Target, a DUF1995 family protein from Anthocerotibacteraceae: MQMLPLTFPAVARQARDSLVQALADGHKRLAIDIQTFRKTGPAVFQPLLESLPSPSVAIFGTGNSGLGKIEWGEGPWVLLDSGEALPYLSRLRFEAMILMDASSIENEPMQKFWQAADLRPLVMVSCWPEAPGVIGLGRGREKERTLLRKQMTVAYYLQAFRFQPLVIRRAYPGPWQLWLTDSNQLQLLAEQEEPFTPKTLQTLTRKQPSVSLEERFQAFWNGPRYFRAWE

Starting minibinder: MTPEEKLVKELKKYIKVMNKAFRKFLKKLRKYLKDNGISPEEQEEIIELQREKFREGAKESAKEFINEWITFHFSEDE

The predicted pose of the binder on its target:
């Protein structure tokens, strides 16, 4: 059983391994959802980029310029922001497309990138905030994004709740997992083939201990306890 | 009480508790800065930076509080 990651490099390795397996199994529309309290750097995304069929195109949102300001090493890939890519979509030659931070890409360009990938793999990487891994939480205003995601296979998912000592992970082809992350111990509570629902989560967590006021402030100020323990 | 009314009540309680905790944090920070000889002008600059961070964080954490409350306490019909 694969343990929860405790570092950014471990997350990247798990996500890459799951992506490689999902690609090998023939999946063409893949989601990678990594919720972190701190912004991830381009080093986290490098292993994903290196694992794609060559040549590949990596597209990032113009509004998330942190990724666009960082020099990437040379490789069989082209790095474009969404504004640069749109005029050239029909002329780009690629075997795979990756959207490096899908939450920073507007819905109209997203539809065009989806269509341009055609029969080739498209990997949608979302760091914050994106569709939750909990089925039935349908209060988002991004109906188009939700419809696209229904057509996708989640290759990797990592979500830590801010106010519950819980983590959800999926590493394809493995099951969806719910972990208790209290007291610096990691305990697997449940595994299932489908994403969790609010009802399932409420049933599985009914007996969890309450958190102190101090812990609630730490969660507010410094983020989920799970991520705070990373060193 | 309706679920919506309960959420609003819990959100107000959350905000009140966080504001109180932040005020205590600032009091400790002021003492620390004074004890370390930081000038009054630099002290106020640091404090105002913390207030700005708190205001930004409070908006984001309230969204997460609402989402988690809905996830763990609201959908009882399914």
């Amino acid at each position: 059983m694969q343990m929860l990651p405790l570092t950014f490099p471990a997350v990247a390795r798990q996500a890459r391994d799951s992506l490689v397996q999902a690609l090998a199994d023939g999946h063409k529309r893949l989601a990678i959802d990594i919720q972190t309290f701190r912004k991830t750097g381009p080093a986290v995304f490098q292993p994903l980029l290196e694992s794609l069929p060559s040549p590949s195109v990596a597209i990032f949102g113009t509004g998330n310029s942190g990724l666009g300001k960082i020099e990437w090493g040379e490789g069989p890939w082209v790095l474009l922001d969404s504004g640069e890519a749109l005029p050239y979509l029909s002329r780009l030659r690629f075997e795979a497309m990756i959207l490096m931070d899908a939450s920073s890409i507007e819905n109209e360009p997203m539809q065009k990138f989806w269509q341009a990938a055609d029969l080739r793999p498209l990997v949608m990487v979302s760091c914050w905030p994106e569709a939750p891994g909990v089925i039935g939480l349908g209060r988002g205003r991004e109906k188009e994004r939700t419809l696209l995601r229904k057509q996708m296979t989640v290759a990797y998912y990592l979500q830590a709740f801010r106010f519950q000592p819980l983590v959800i992970r999926r590493a394809y082809p493995g099951p969806w997992q719910l972990w208790l992350t209290d007291s610096n111990q990691l305990q697997l509570l449940a595994e299932q083939e489908e994403p969790f629902t609010p009802k399932t989560l409420q049933t599985l967590t009914r007996k969890q201990p309450s958190v102190s006021l101090e812990e609630r402030f730490q969660a507010f100020w410094n983020g989920p306890r799970y991520f705070r323990a990373w060193e | 009480m309706t679920p919506e009314e309960k959420l609003v009540k819990e959100l107000k309680k959350y905000i009140k508790v966080m504001n109180k905790a932040f005020r205590k944090f600032l009091k400790k920070l002021r003492k620390y800065l004074k004890d370390n000889g930081i000038s009054p002008e630099e002290q106020e600059e640091i404090i105002e930076l913390q207030r700005e961070k708190f205001r930004e964080g409070a908006k984001e954490s309230a969204k997460e509080f609402i989402n988690e409350w809905i996830t763990f306490h609201f959908s009882e019909d399914e």

The site had two main parts: a loop carrying the target's F161, R162, F163 and Q164, and a helical stretch displaying L213, F217, F220 and W221. Target L166, L201 and Q202 lay near the loop. The binder met this largely hydrophobic surface with two helices. All structures and changes in binding described here were predicted, not measured. Each trial was built on the best design so far, called the reference. Mutations are always in the binder, and residues numbered above 100 belong to the target.

The first trial combined A21D+F25S+E64A+F72A. In the binder's first helix, A21 touched F217, and F25 grazed F217 and W221. In the second, E64 formed a salt bridge with R162, while F72 nestled among F161, Q164, L166 and L201. Predicted binding was worse than for the reference, and the variant could not be placed reliably. Removing two rings and a salt bridge while putting a charge beside F217 offered several possible causes.

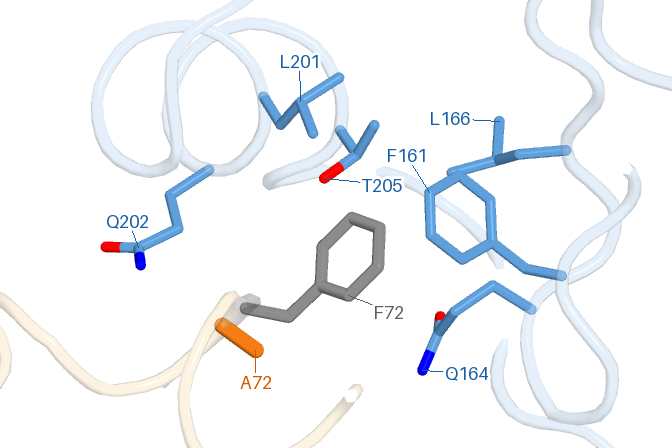
F72A laid onto the earlier pose near target F161, Q164, L166 and L201, with the old side chain gray, the new one orange and target residues blue. Here and below, any dashes link polar atoms that lie close in one sampled model; the text goes by what most predictions agree on, which may be fewer bonds.

Trial 2 made F72Y alone, adding a hydroxyl to the ring that lay against F161, L166 and L201. Swapped into the reference, it impaired predicted binding. No dependable pose emerged, but I suspect that a hydroxyl at the tip of a rigid ring was hard to accommodate there.

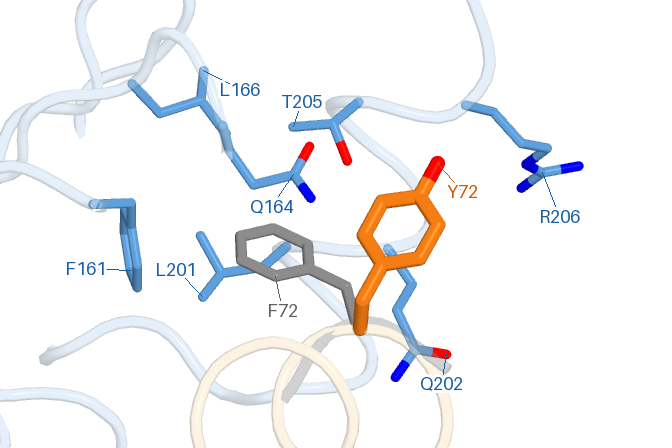
F72Y laid onto the earlier pose, with target F161, Q164, L166 and L201.

Trial 3, F54L+F65I+E68A+F72W, altered the second helix. Besides F72, it replaced F54, which lay against F220 and W221, F65, which touched F163, and E68, which hydrogen-bonded to the backbone of R162 and F163. This form was predicted to grip the target less tightly. Its placement was uncertain, and the reshaped hydrophobic side chains could not be separated from the loss of the carboxylate.

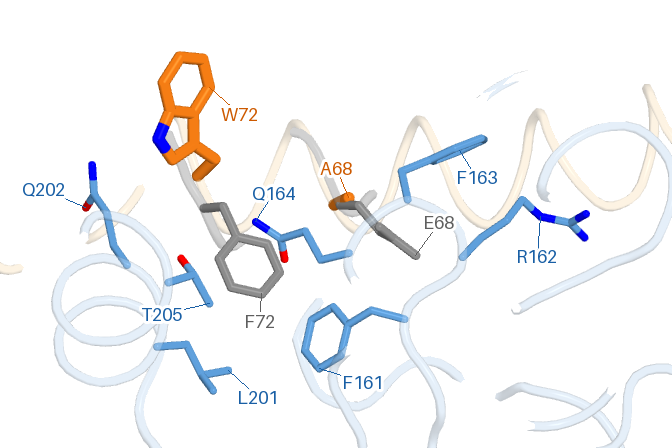
F72W and E68A beside target F161, R162, F163 and L201.

Trial 4, E78D, shortened the binder's last residue, which had no steady contact with the target. Predicted affinity seemed about the same, as might be expected for a loose end. Even this mild variant lacked a reliable pose, so an uncertain placement did not by itself signal a damaged interface.

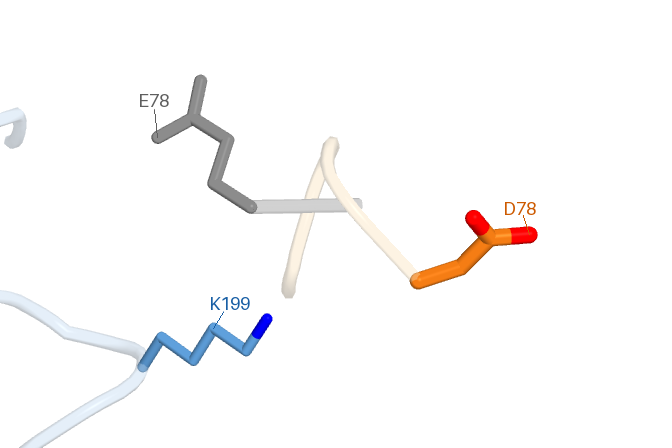
E78D laid onto the earlier pose, with target K199.

Trial 5, E68I, put a branched hydrocarbon in place of the glutamate that lay along F161, R162 and F163. Following this mutation, the complex showed impaired binding in the prediction. There was no trustworthy pose, but an isoleucine side chain cannot accept hydrogen bonds from the loop's backbone, which probably outweighed any hydrophobic gain.

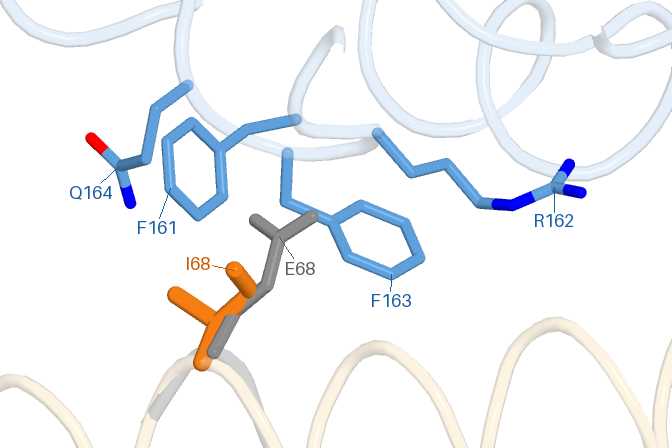
E68I laid onto the earlier pose, beside target F161 through Q164.

Trial 6 was K53L+F72Y, pairing the tyrosine in the L166 and L201 pocket with replacement of a lysine that only brushed W221. Against the reference, computed binding was worse, again without a settled pose. F72Y had done that alone, so all I could conclude was that leucine did not rescue it.

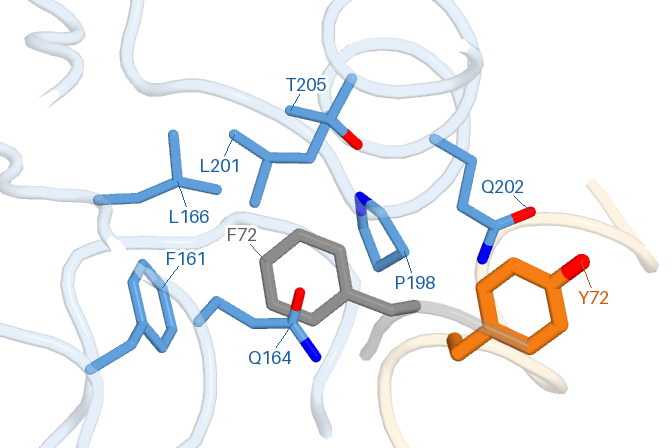
F72Y laid onto the earlier pose, among target F161, L166, P198 and L201.

Trial 7, A58S, added a hydroxyl to a small side chain facing F220 from the second helix. The swap left predicted binding essentially unaltered. Serine kept the contact, apparently being small enough to fit, and the binder's F22 and F25 settled against F217 without evident benefit. The alanine stayed.

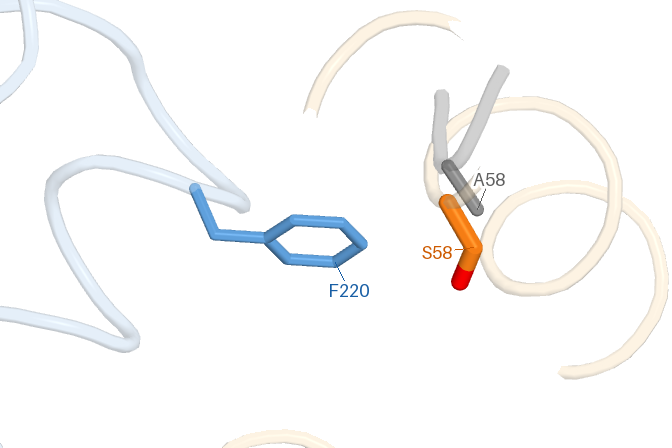
A58S next to target F220.

Trial 8, E68R, reversed the charge of the residue hydrogen-bonded to the backbone of R162 and F163. The arginine form was predicted to hold the target less tightly and had no reliable placement. Like isoleucine, arginine is no substitute for a hydrogen-bond acceptor, and it may also have been repelled by R162.

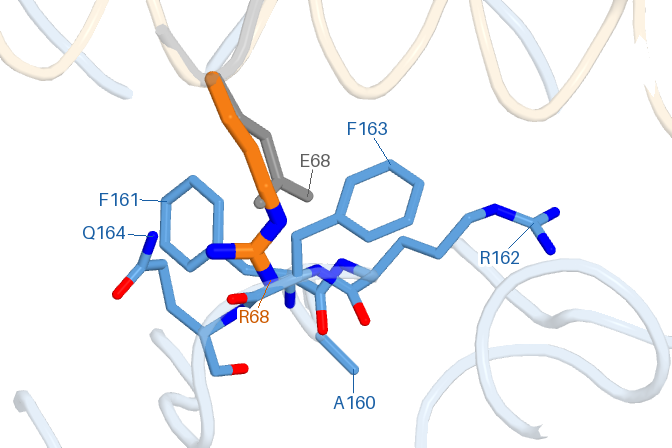
E68R laid onto the earlier pose, beside target A160 through Q164.

Trial 9 combined F22E+A58L+E64A+F65V, at residues that touched W221, F220, R162 and F163, respectively. Predicted affinity was lower, and the pose was unresolved. A charge beside tryptophan, crowding at F220, the missing salt bridge or a smaller partner for F163 could each have contributed.

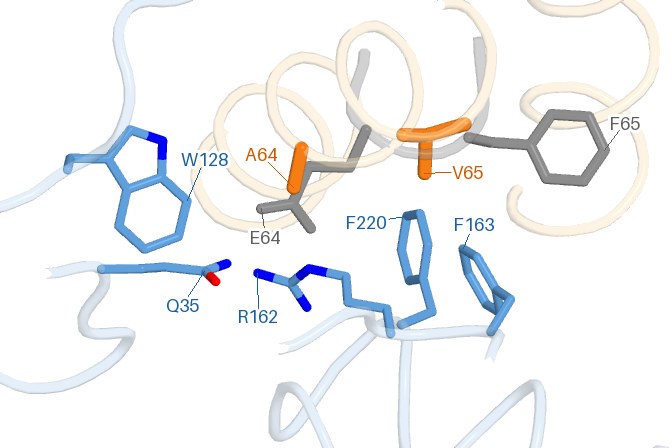
E64A and F65V, with the target's Q35, W128, R162, F163 and F220.

Trial 10, A21L, enlarged the first-helix alanine that touched F217. Following the mutation, predicted binding improved greatly, and this design became the reference. Leucine reached both L213 and F217, probably filling hydrophobic space that a methyl group had left empty. Its neighbours adjusted: binder Y14 and I15 met F220 and F22 met F217, while V17 left L213 and M18 left R216.

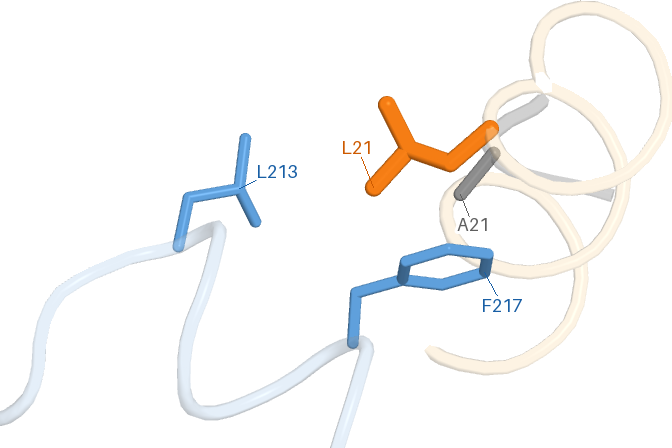
A21L beside target L213 and F217.

Trial 11 was Y14F+E64D+T71I+F72Q. Y14 lay against F163 and F220, E64 paired with R162, T71 hydrogen-bonded through its backbone to Q202, and F72 occupied its pocket. Computed binding was better, and all four mutations were carried forward. F14 added contact with R216, D64 kept the salt bridge, and I71 reached F161 and L201. Q72 traded the ring's packing for hydrogen bonds to Q164 and T205. Isoleucine may have made up for the missing ring, though no mutation could be credited individually. Evidently a flexible polar residue was tolerable at 72 in this setting.

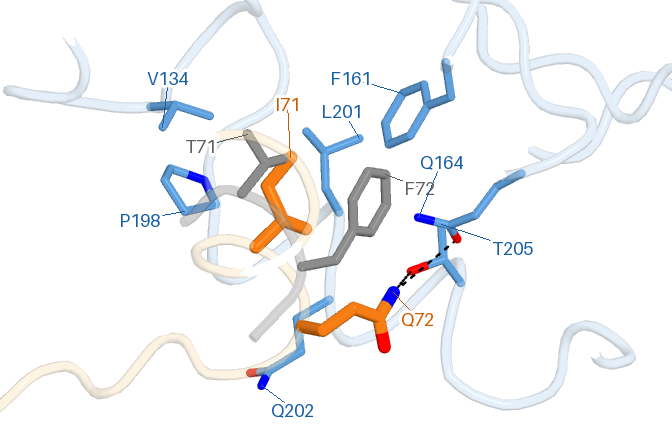
T71I and F72Q among target F161, Q164, L201, Q202 and T205.

Trial 12, K53R+Q72F, changed a lysine that now lay against W221 and hydrogen-bonded to N222, along with the glutamine bonded to Q164 and T205. Together they boosted predicted binding, giving a new reference. Arginine kept the lysine's contacts, and phenylalanine returned to F161, Q164, L166 and L201. Refilling the pocket with I71 alongside seemed the likelier explanation, but the arginine was not tested separately.

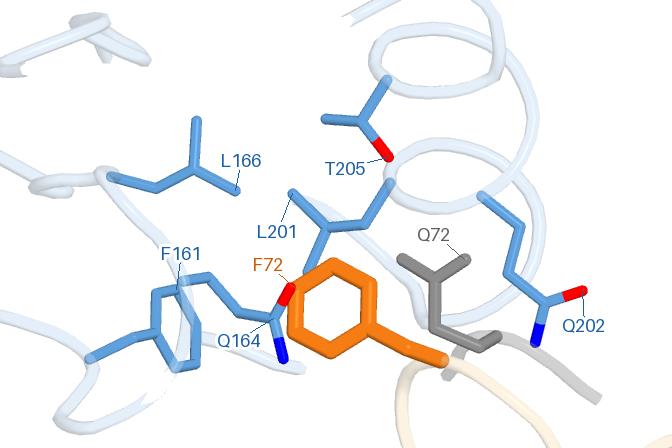
Q72F among target F161, Q164, L166 and L201.

Trial 13 combined L21A+A58S+S61D+D64E. L21 spanned L213 and F217, A58 faced F220, and D64 paired with R162. S61 bridged the two parts of the site, hydrogen-bonding to R162 and the backbone of F220. This form was predicted to grip far less tightly and could not be placed reliably. Undoing A21L was an obvious suspect, and a carboxylate tucked between F163 and F220 may have added to the cost.

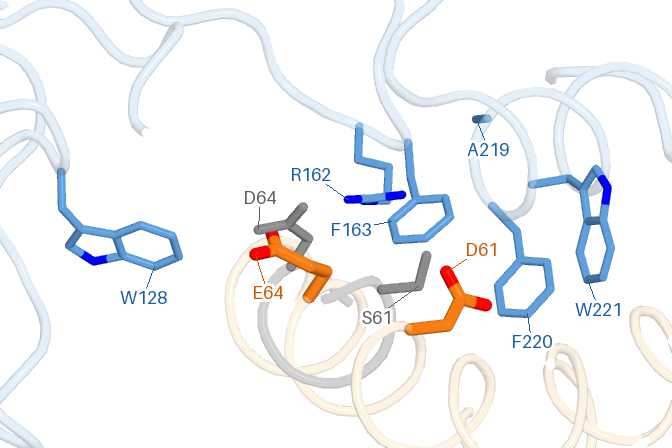
S61D and D64E near target R162, F163 and F220.

Trial 14, F25Y+S61N, added a hydroxyl to the ring now resting against F217 and W221 and enlarged the bridging serine. Predicted affinity was far lower. Y25 had no steady target contact. N61 kept the serine's hydrogen bonds but left F163, and a salt bridge from binder E60 to R162 disappeared. Either position may have been too snug for the extra polar bulk.

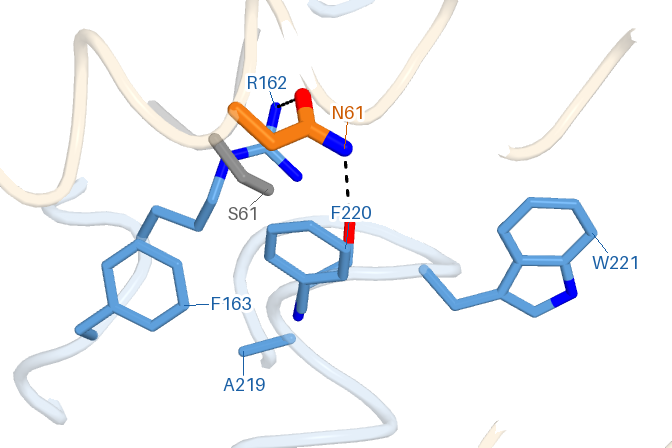
S61N with target R162, F163, F220 and W221.

Trial 15 was F22I+G57L+E68D+I71T. F22 touched F217 and W221, G57 lay just within reach of R162, F220 and W221, E68 held the loop backbone, and I71 touched V134, F161 and P198. The modelled complex showed greatly impaired binding. The pose shifted, with L57 against F220 and W221, I22 moved to F220, and T71 hydrogen-bonded to Q159. D68 kept the backbone bond to R162 but lost that to F163. Leucine may have wedged the partners out of register, or aspartate may have been too short.

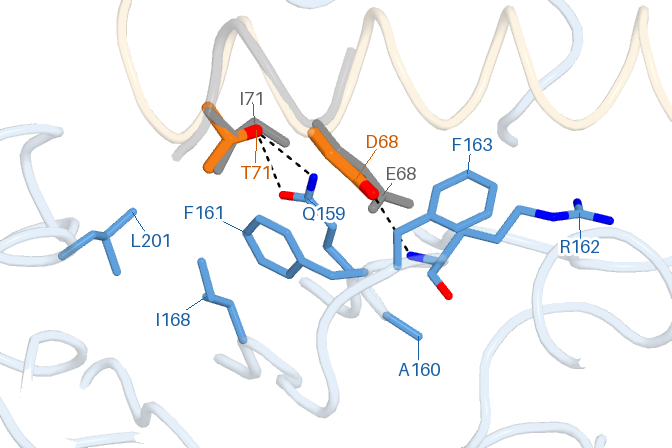
I71T and E68D near target Q159, F161, R162 and F163, with the old binder laid onto the new pose.

Trial 16, F54Y+F74W, enlarged the ring against F220 and W221 and a loop residue whose backbone bonded to Q202. Computed binding was about equivalent, so neither was kept. Y54 held the same partners, while W74 only skimmed Q202. Unlike the hydroxyl at 72, this one appeared to have room.

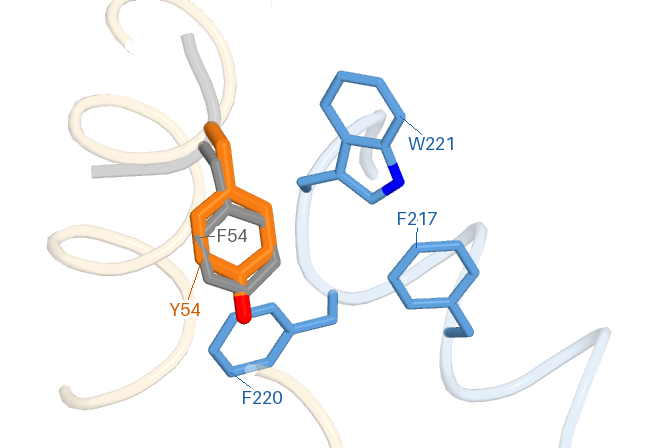
F54Y beside target F217, F220 and W221.

Trial 17, S61N+D64Q, replaced the bridging serine and the aspartate paired with R162. Swapped into the reference, the pair impaired predicted binding. N61 retained the serine's hydrogen bonds, but Q64 offered R162 only a neutral hydrogen bond. The E60 salt bridge vanished again, and A58 lost F220. Weaker charge pairing was a plausible cause. The drop was smaller than in trial 14, hinting that F25Y had contributed there.

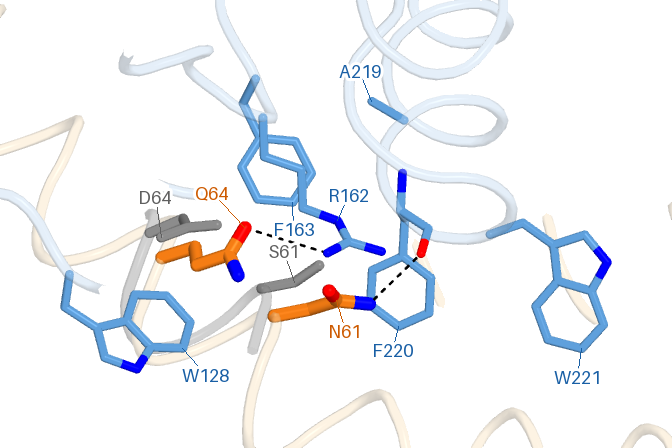
S61N and D64Q near target R162, F163 and F220.

Trial 18, H73S, trimmed a second-helix histidine that made only glancing contact with Q202. This form was predicted to grip about as tightly and was not kept. Serine had no steady partner on the target, suggesting that the position contributed little.

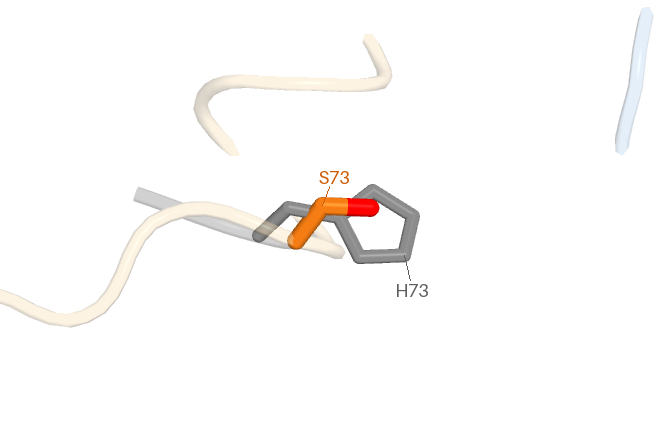
H73S, with no target residue close enough to be drawn.

The best design was the one from trial 12, carrying Y14F+A21L+K53R+E64D+T71I. It had a confidently modelled interface and was predicted to bind far better than the start.

Final minibinder: MTPEEKLVKELKKFIKVMNKLFRKFLKKLRKYLKDNGISPEEQEEIIELQRERFREGAKESAKDFINEWIIFHFSEDE

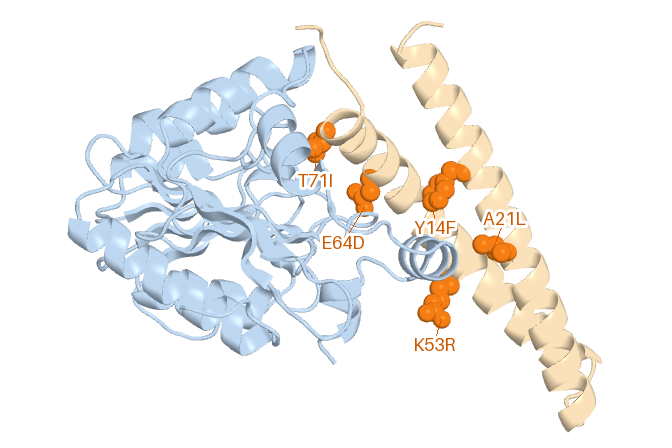
The whole final complex, with the target pale blue, the binder pale orange and side chains that differ from the start as orange spheres.

For this target, the predictions favored broad hydrophobic cover of L213, F217, F220 and W221. Leucine at binder position 21 was the clearest single gain, in a face that also used F14, M18, F22, F25 and an aromatic ring at 54. Small residues at 57, 58 and 61 seemed to suit the close approach to F220, although larger ones were tried only in combinations.

At the target's loop, the predictions favored glutamate at 68 to hydrogen-bond to the backbone, acidic residues at 60 and 64 to pair with R162, and F65 against F163. Isoleucine at 71 and phenylalanine at 72 best covered the region around F161, L166 and L201. The clearest things to avoid were isoleucine or arginine at 68 and tyrosine at 72. With less certainty, the predictions also argued against charges in the hydrophobic face, tyrosine at 25 and a neutral residue at 64. The mutations tried at 73, 74 and 78 made little predicted difference.